Student: The target is a bacterial cytoplasmic protein, or possibly one domain of it: MPDSAESQQIDFTVDKDNLYREESVTDLKVASIRCMTPVKADGSEDPSRSRIYYGSTQLMTPEGPLPIQSQLSATSLQEAMEEFPGAMKKALDQTIDRLKQMQQQEQQQQPQQPKQGGSRIYTPYE

The starting binder is: SFERQFNLAKNTALYLLRRAGADESDIESIERQIEEIADSNDLREIFRLIRRLFRDLERVMEKAGVDPVVRELIDTAAQSLASGAIRRLRRQ

Tutor: All the structures and binding changes here are computational predictions, not laboratory measurements.

Student: What do R4I and V69A do together? Binder Arg4 rests against target Leu28 and Lys29, and binder Val69 against target Leu99, Lys100 and Gln103.

Tutor: Predicted affinity decreases sharply, and the starting design remains the incumbent. No reliable bound arrangement emerges. Both edits shorten a contacting side chain, so either may cost packing.

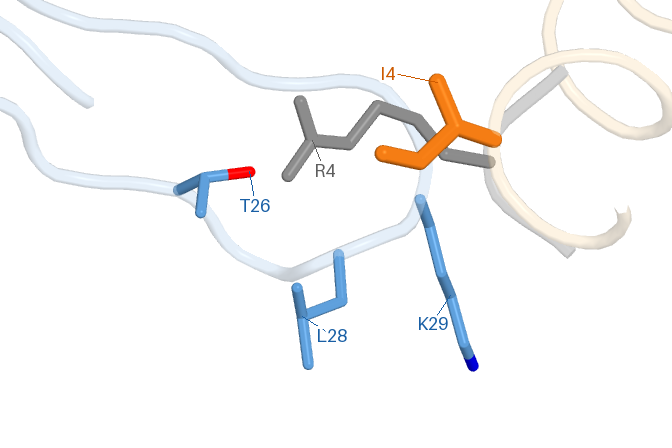
R4I on the earlier pose beside target Leu28 and Lys29, with the old side chain gray, the new one orange and target residues blue. Throughout, dashed lines are the polar contacts of just the one model drawn; only those that persist from model to model count as bonds in the text.

Student: How about N7Y? Asn7, in the binder's first helix, touches target Lys29.

Tutor: Predicted binding is about the same, so the incumbent stays. The ring reaches target Lys29 and Val30, and binder Arg4 gains a hydrogen bond to target Thr26. However, binder Ala9 and Ser80 leave target Met60, so gains and losses may cancel.

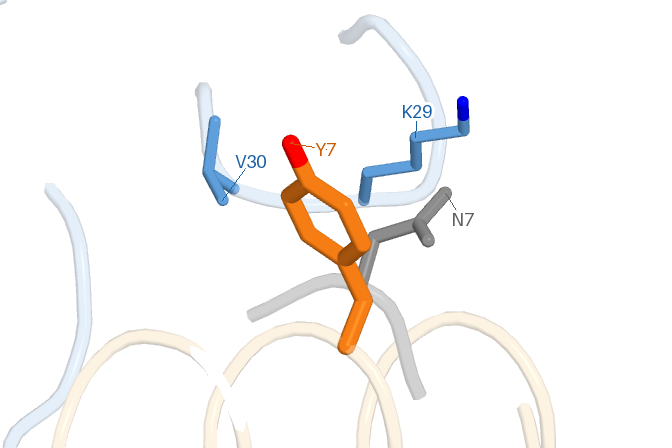
N7Y beside target Lys29 and Val30.

Student: And R19T with V69W? Binder Arg19 forms salt bridges with target Asp93 and Asp97, near the like-charged Lys100, while binder Val69 touches target Leu99, Lys100 and Gln103.

Tutor: The predicted effect is strongly negative, with no trustworthy pose. Threonine cannot make those salt bridges and tryptophan may be too bulky, but their effects cannot be separated.

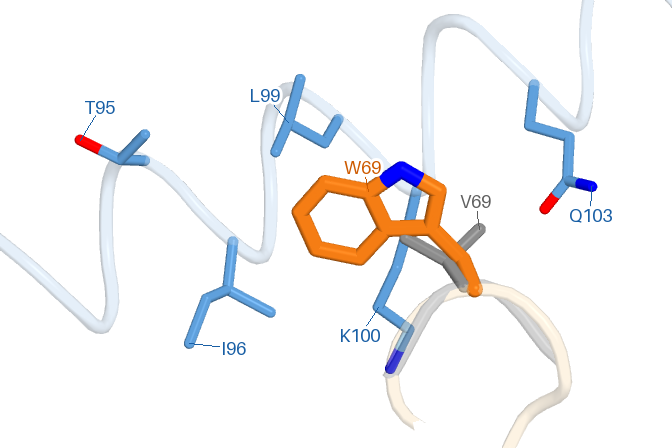
V69W on the earlier pose, near target Leu99, Lys100 and Gln103.

Student: What about Y15H alone? Binder Tyr15 lies against target Lys89 and hydrogen-bonds to Asp93.

Tutor: It underperforms the incumbent in silico, and its placement is uncertain. With these neighbors, the shorter histidine perhaps cannot reach the same partners.

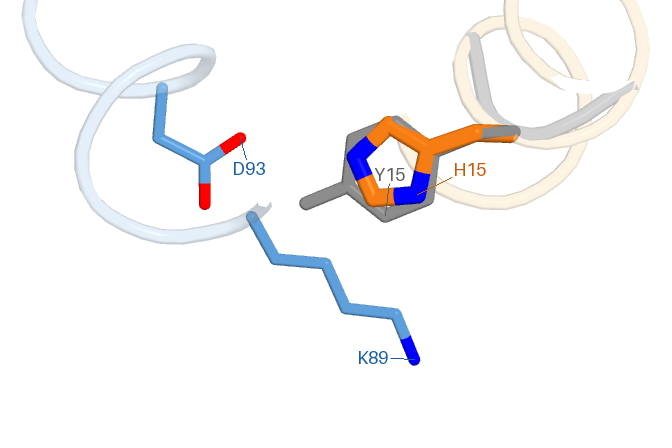
Y15H on the earlier pose, near target Lys89 and Asp93.

Student: What does E72Y do? Glu72, in the binder's fourth helix, packs against Pro62 in a target loop.

Tutor: Predicted binding is much weaker, and the complex is left unresolved. A broad, rigid ring may fit poorly beside that loop.

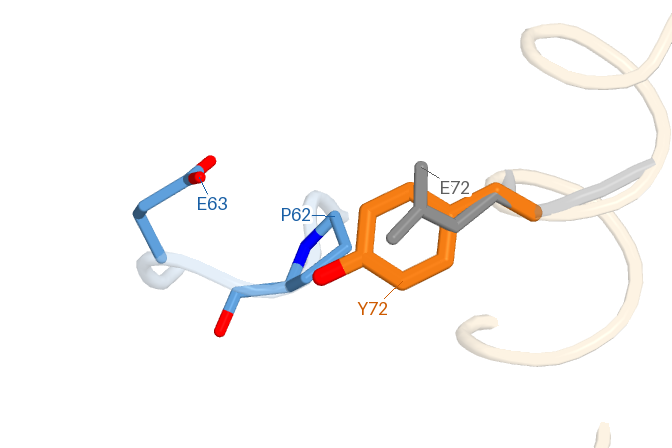
E72Y on the earlier pose, near target Pro62 and Glu63.

Student: Suppose Y15H comes with Q79E and A82G. Binder Tyr15 meets target Lys89 and Asp93, whereas binder Gln79 and Ala82 have no steady contact.

Tutor: This is expected to hurt, and gives no dependable pose. Y15H alone already does that, so it says little about the other edits.

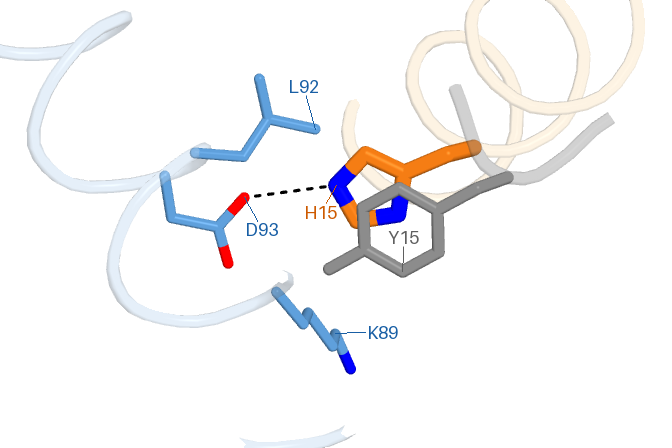
Y15H near target Lys89, Leu92 and Asp93.

Student: And D67Q? Asp67 sits in a binder loop against target Lys100.

Tutor: Predicted affinity decreases, with the binding position unclear. Glutamine removes a negative charge beside the lysine, which plausibly costs some attraction.

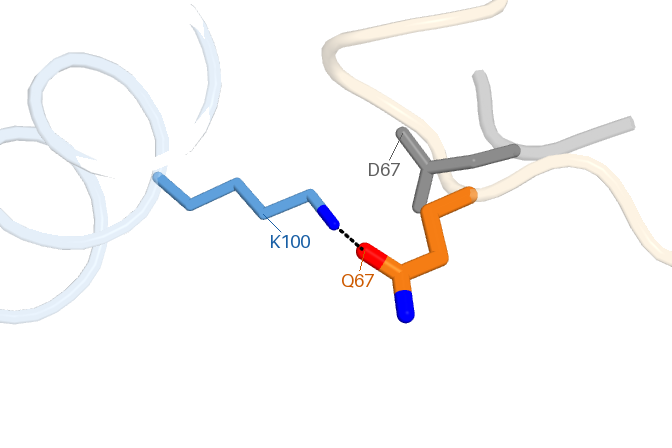
D67Q beside target Lys100.

Student: What happens with S80A? Binder Ser80 touches target Met60.

Tutor: The predicted effect is neutral, and the edit is not kept. Alanine touches the same methionine, suggesting that the hydroxyl contributes little.

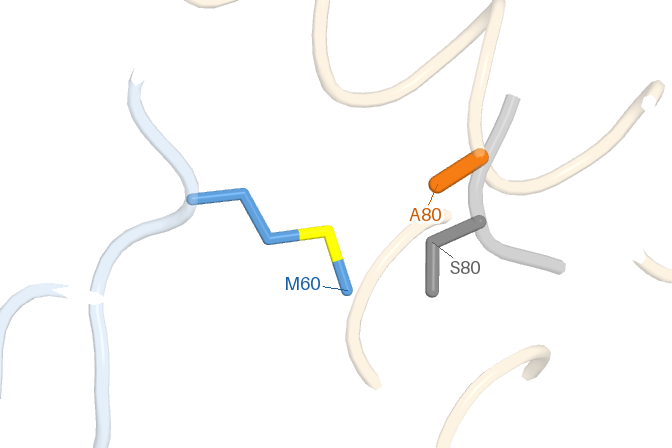
S80A beside target Met60.

Student: Take V69Y with L73Q. Binder Val69 contacts target Leu99, Lys100 and Gln103, and binder Leu73 contacts target Leu59 and Thr61.

Tutor: The pair underperforms badly in silico and cannot be placed with confidence. Both edits bring polar groups into a largely hydrophobic contact, where shedding water could be costly. Either might be responsible.

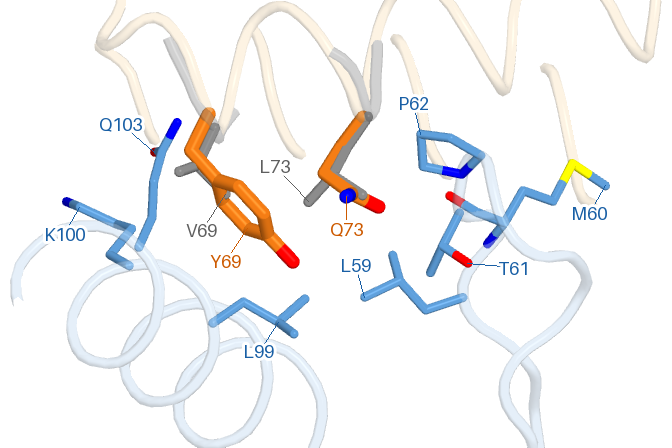
V69Y and L73Q on the earlier pose, near target Leu59, Thr61, Leu99 and Lys100.

Student: How do Y15T and S80R fare? Binder Tyr15 engages target Lys89 and Asp93, and binder Ser80 meets target Met60.

Tutor: Predicted affinity is essentially unchanged, so the incumbent stands. The binder shifts: its Thr15 only grazes target Leu92, its Leu16 packs there, and its Arg80 touches target Met60 and hydrogen-bonds to the Thr61 backbone. These contacts may offset others lost, including binder Arg19's salt bridge to target Asp97.

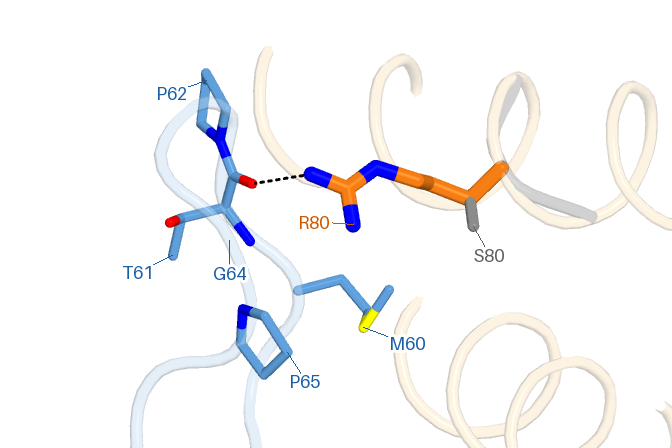
S80R near target Met60 and Thr61, with the old binder laid onto the new pose.

Student: What of A9G, Y15F and V69I? Binder Ala9 touches target Met60, binder Tyr15 bonds to target Asp93, and binder Val69 lies by target Leu99.

Tutor: Predicted binding is weaker, and no convincing pose appears. Glycine can loosen a helix and phenylalanine lacks the bonding hydroxyl, but no edit can be singled out.

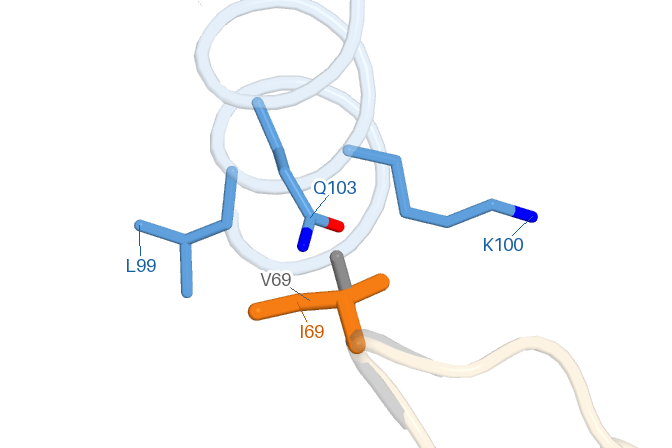
V69I on the earlier pose, near target Leu99, Lys100 and Gln103.

Student: And L73V with S80V? Binder Leu73 packs against target Leu59 and Thr61, and binder Ser80 against target Met60.

Tutor: They are expected to hurt considerably, and the binding mode is uncertain. Valine has less reach than leucine, and its early branching suits helices less well, which could matter at either position.

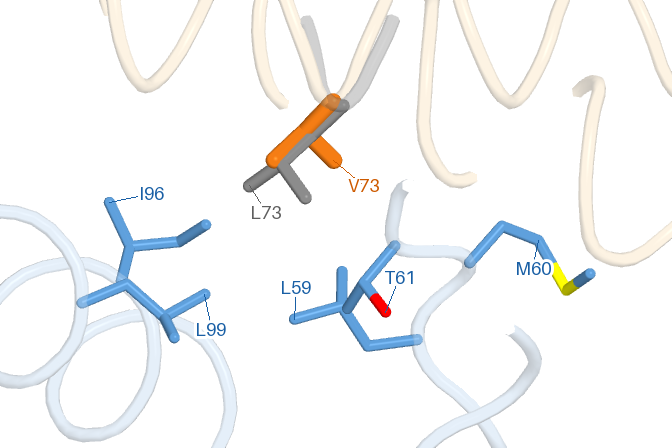
L73V near target Leu59, Met60 and Thr61.

Student: What about E72L, where the binder's glutamate meets target Pro62?

Tutor: It matches the incumbent in silico without replacing it. Leucine also packs against that proline, so the charge seems dispensable. Since tyrosine does poorly here, shape probably matters more.

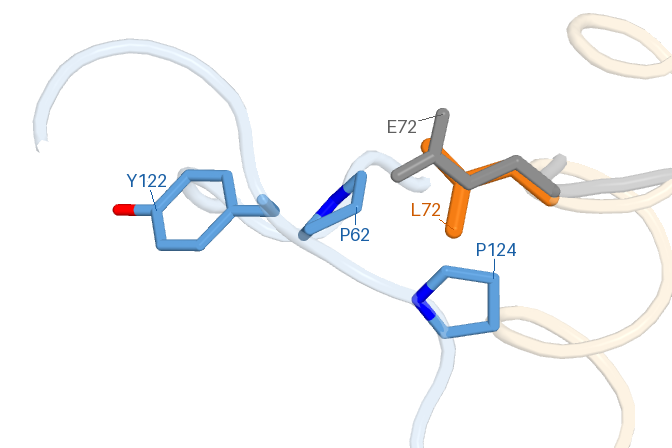
E72L near target Pro62, Tyr122 and Pro124.

Student: Consider E3D with L73A. Binder Glu3 only brushes target Leu28 and Lys29, while binder Leu73 rests on target Leu59 and Thr61.

Tutor: Predicted affinity decreases steeply, leaving no reliable pose. Losing the leucine's hydrophobic bulk is the likelier cause, given how peripheral binder Glu3 is, though neither edit is isolated.

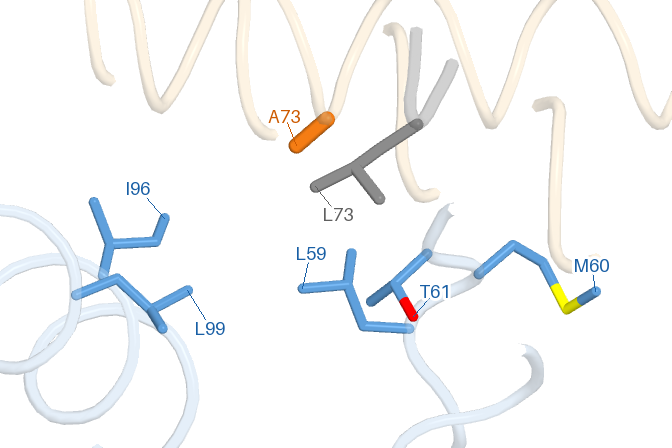
L73A near target Leu59, Thr61 and Ile96.

Student: What do L8I and V69F do? Binder Leu8 packs against target Gln58 and Met60, and binder Val69 against target Leu99, Lys100 and Gln103.

Tutor: The predicted effect is positive, and this variant becomes the incumbent. Binder Ile8 only skims target Val30, Thr57 and Gln58, while binder Phe69 lies against target Leu99 and Lys100. Binder Asp67 now forms a salt bridge with that lysine, and binder Leu73 reaches target Ile96. A nonpolar ring may suit this stretch of target helix, although the edits share the credit.

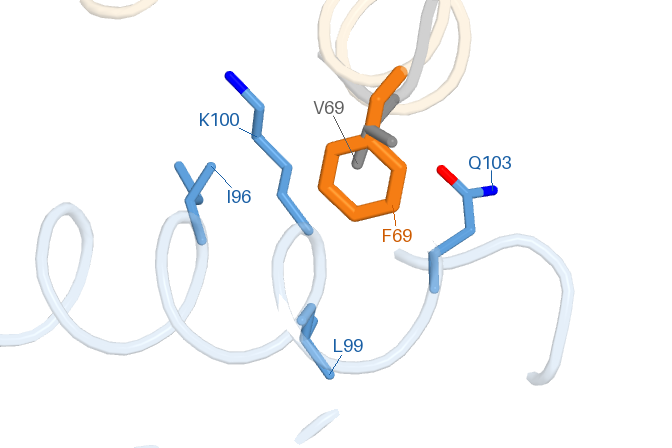
V69F near target Ile96, Leu99, Lys100 and Gln103.

Student: On that incumbent, what about L16N with E72Y? Binder Leu16 lightly touches target Ile96, and binder Glu72 packs against target Pro62.

Tutor: Predicted binding is far weaker, with no settled placement. E72Y alone has a similar effect on the starting design, so it may suffice to explain this.

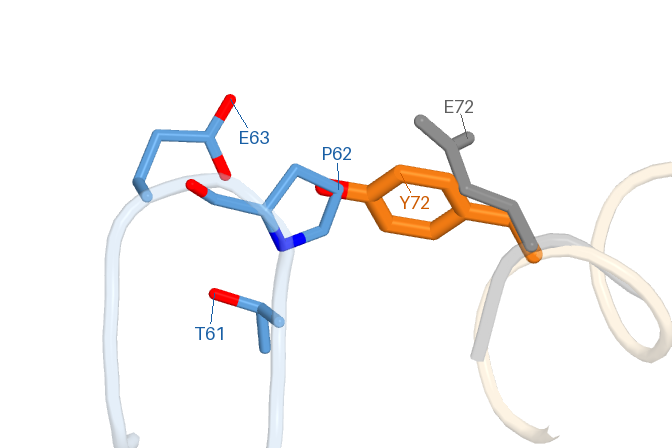
E72Y on the earlier pose, near target Thr61, Pro62 and Glu63.

Student: And N7R, I8M and Y15H? Binder Asn7 and Ile8 make glancing contacts around target Val30. Binder Tyr15 packs against target Lys89 and Asp93, hydrogen-bonding to the latter.

Tutor: The variant underperforms the incumbent by a wide margin in silico, and its pose is doubtful. Arginine might repel target Lys29, but the cause remains open.

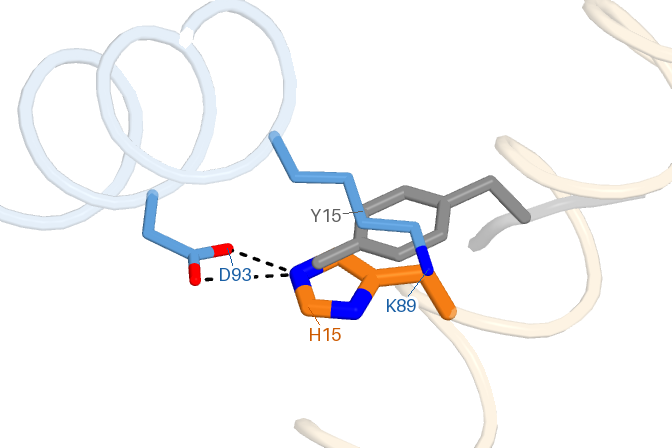
Y15H beside target Lys89 and Asp93.

Student: How about E3T, T12N and R19Y? Binder Glu3 grazes target Leu28 and Lys29, binder Thr12 grazes target Gln58 and Leu59, and binder Arg19 forms salt bridges with target Asp93 and Asp97.

Tutor: Predicted affinity increases, and all three carry forward into a new incumbent. The pose shifts, with binder Thr3 just brushing target Leu28. Binder Asn12 packs against target Leu59 and hydrogen-bonds to the backbone of Gln58 and Met60; an amide can both donate and accept, which suits an exposed strand edge. Binder Tyr19 covers target Ile96 and hydrogen-bonds to Asp97. Together these probably outweigh the lost salt bridges, though their shares are unknown.

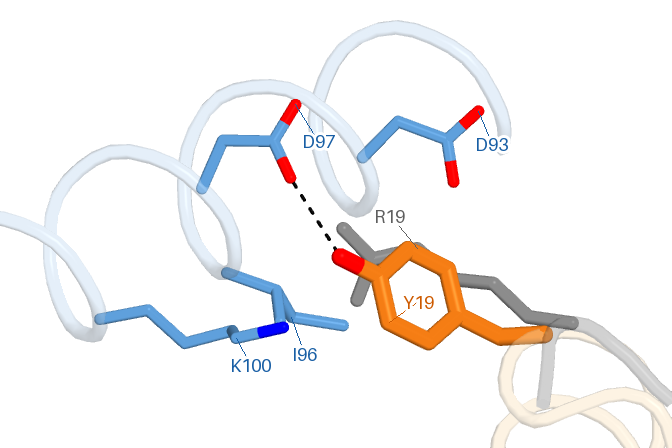
R19Y near target Asp93, Ile96 and Asp97, with the old binder laid onto the new pose.

Student: What does Y15H do here? Binder Tyr15 now packs against target Leu92 and Ile96, and hydrogen-bonds to both the side chain and backbone of Asp93.

Tutor: It is expected to help, and becomes the incumbent. Binder His15 packs against target Lys89 and Leu92 and keeps a hydrogen bond to Asp93, while binder Leu16 settles against target Ile96. The same edit is predicted to hurt the starting design, so the shifted pose may be what lets the smaller ring fit.

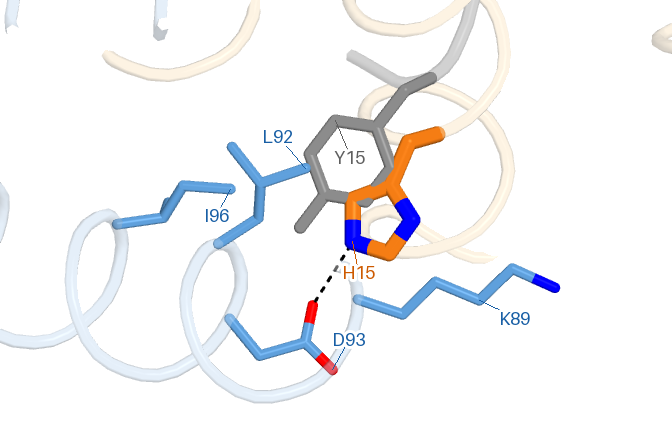
Y15H near target Lys89, Leu92, Asp93 and Ile96.

Student: Which design is best overall?

Tutor: That one, carrying E3T, L8I, T12N, Y15H, R19Y and V69F. Its predicted binding is much stronger than the starting design's, and its interface is modelled with confidence: SFTRQFNIAKNNALHLLRYAGADESDIESIERQIEEIADSNDLREIFRLIRRLFRDLERVMEKAGVDPFVRELIDTAAQSLASGAIRRLRRQ

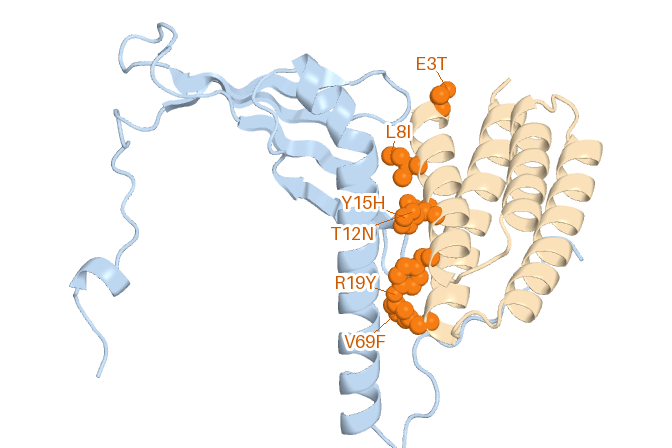
The whole final complex, with the target pale blue, the binder pale orange and side chains that differ from the start as orange spheres.

Student: So what does this target want from a binder?

Tutor: The predictions favor two binder helices spanning the target's Gln58 to Pro62 segment and its Lys89 to Gln103 helix. On the first, they favor an aliphatic residue at position 8 against target Met60, asparagine at 12 for the strand backbone, leucine at 16 against target Ile96, and hydrogen-bonding rings at 15 and 19 for target Asp93 and Asp97. Histidine at 15 is favored only once the other retained edits are present.

On the fourth helix, they favor phenylalanine at 69 against target Leu99 and Lys100, glutamate or leucine at 72 against target Pro62, and leucine at 73 and threonine at 76 against target Thr61. Binder positions 7 and 80 appear more tolerant.

Avoid tyrosine at binder position 72 and glutamine in place of Asp67. Be wary of smaller or polar replacements for binder Leu73, though that evidence comes only from combined edits.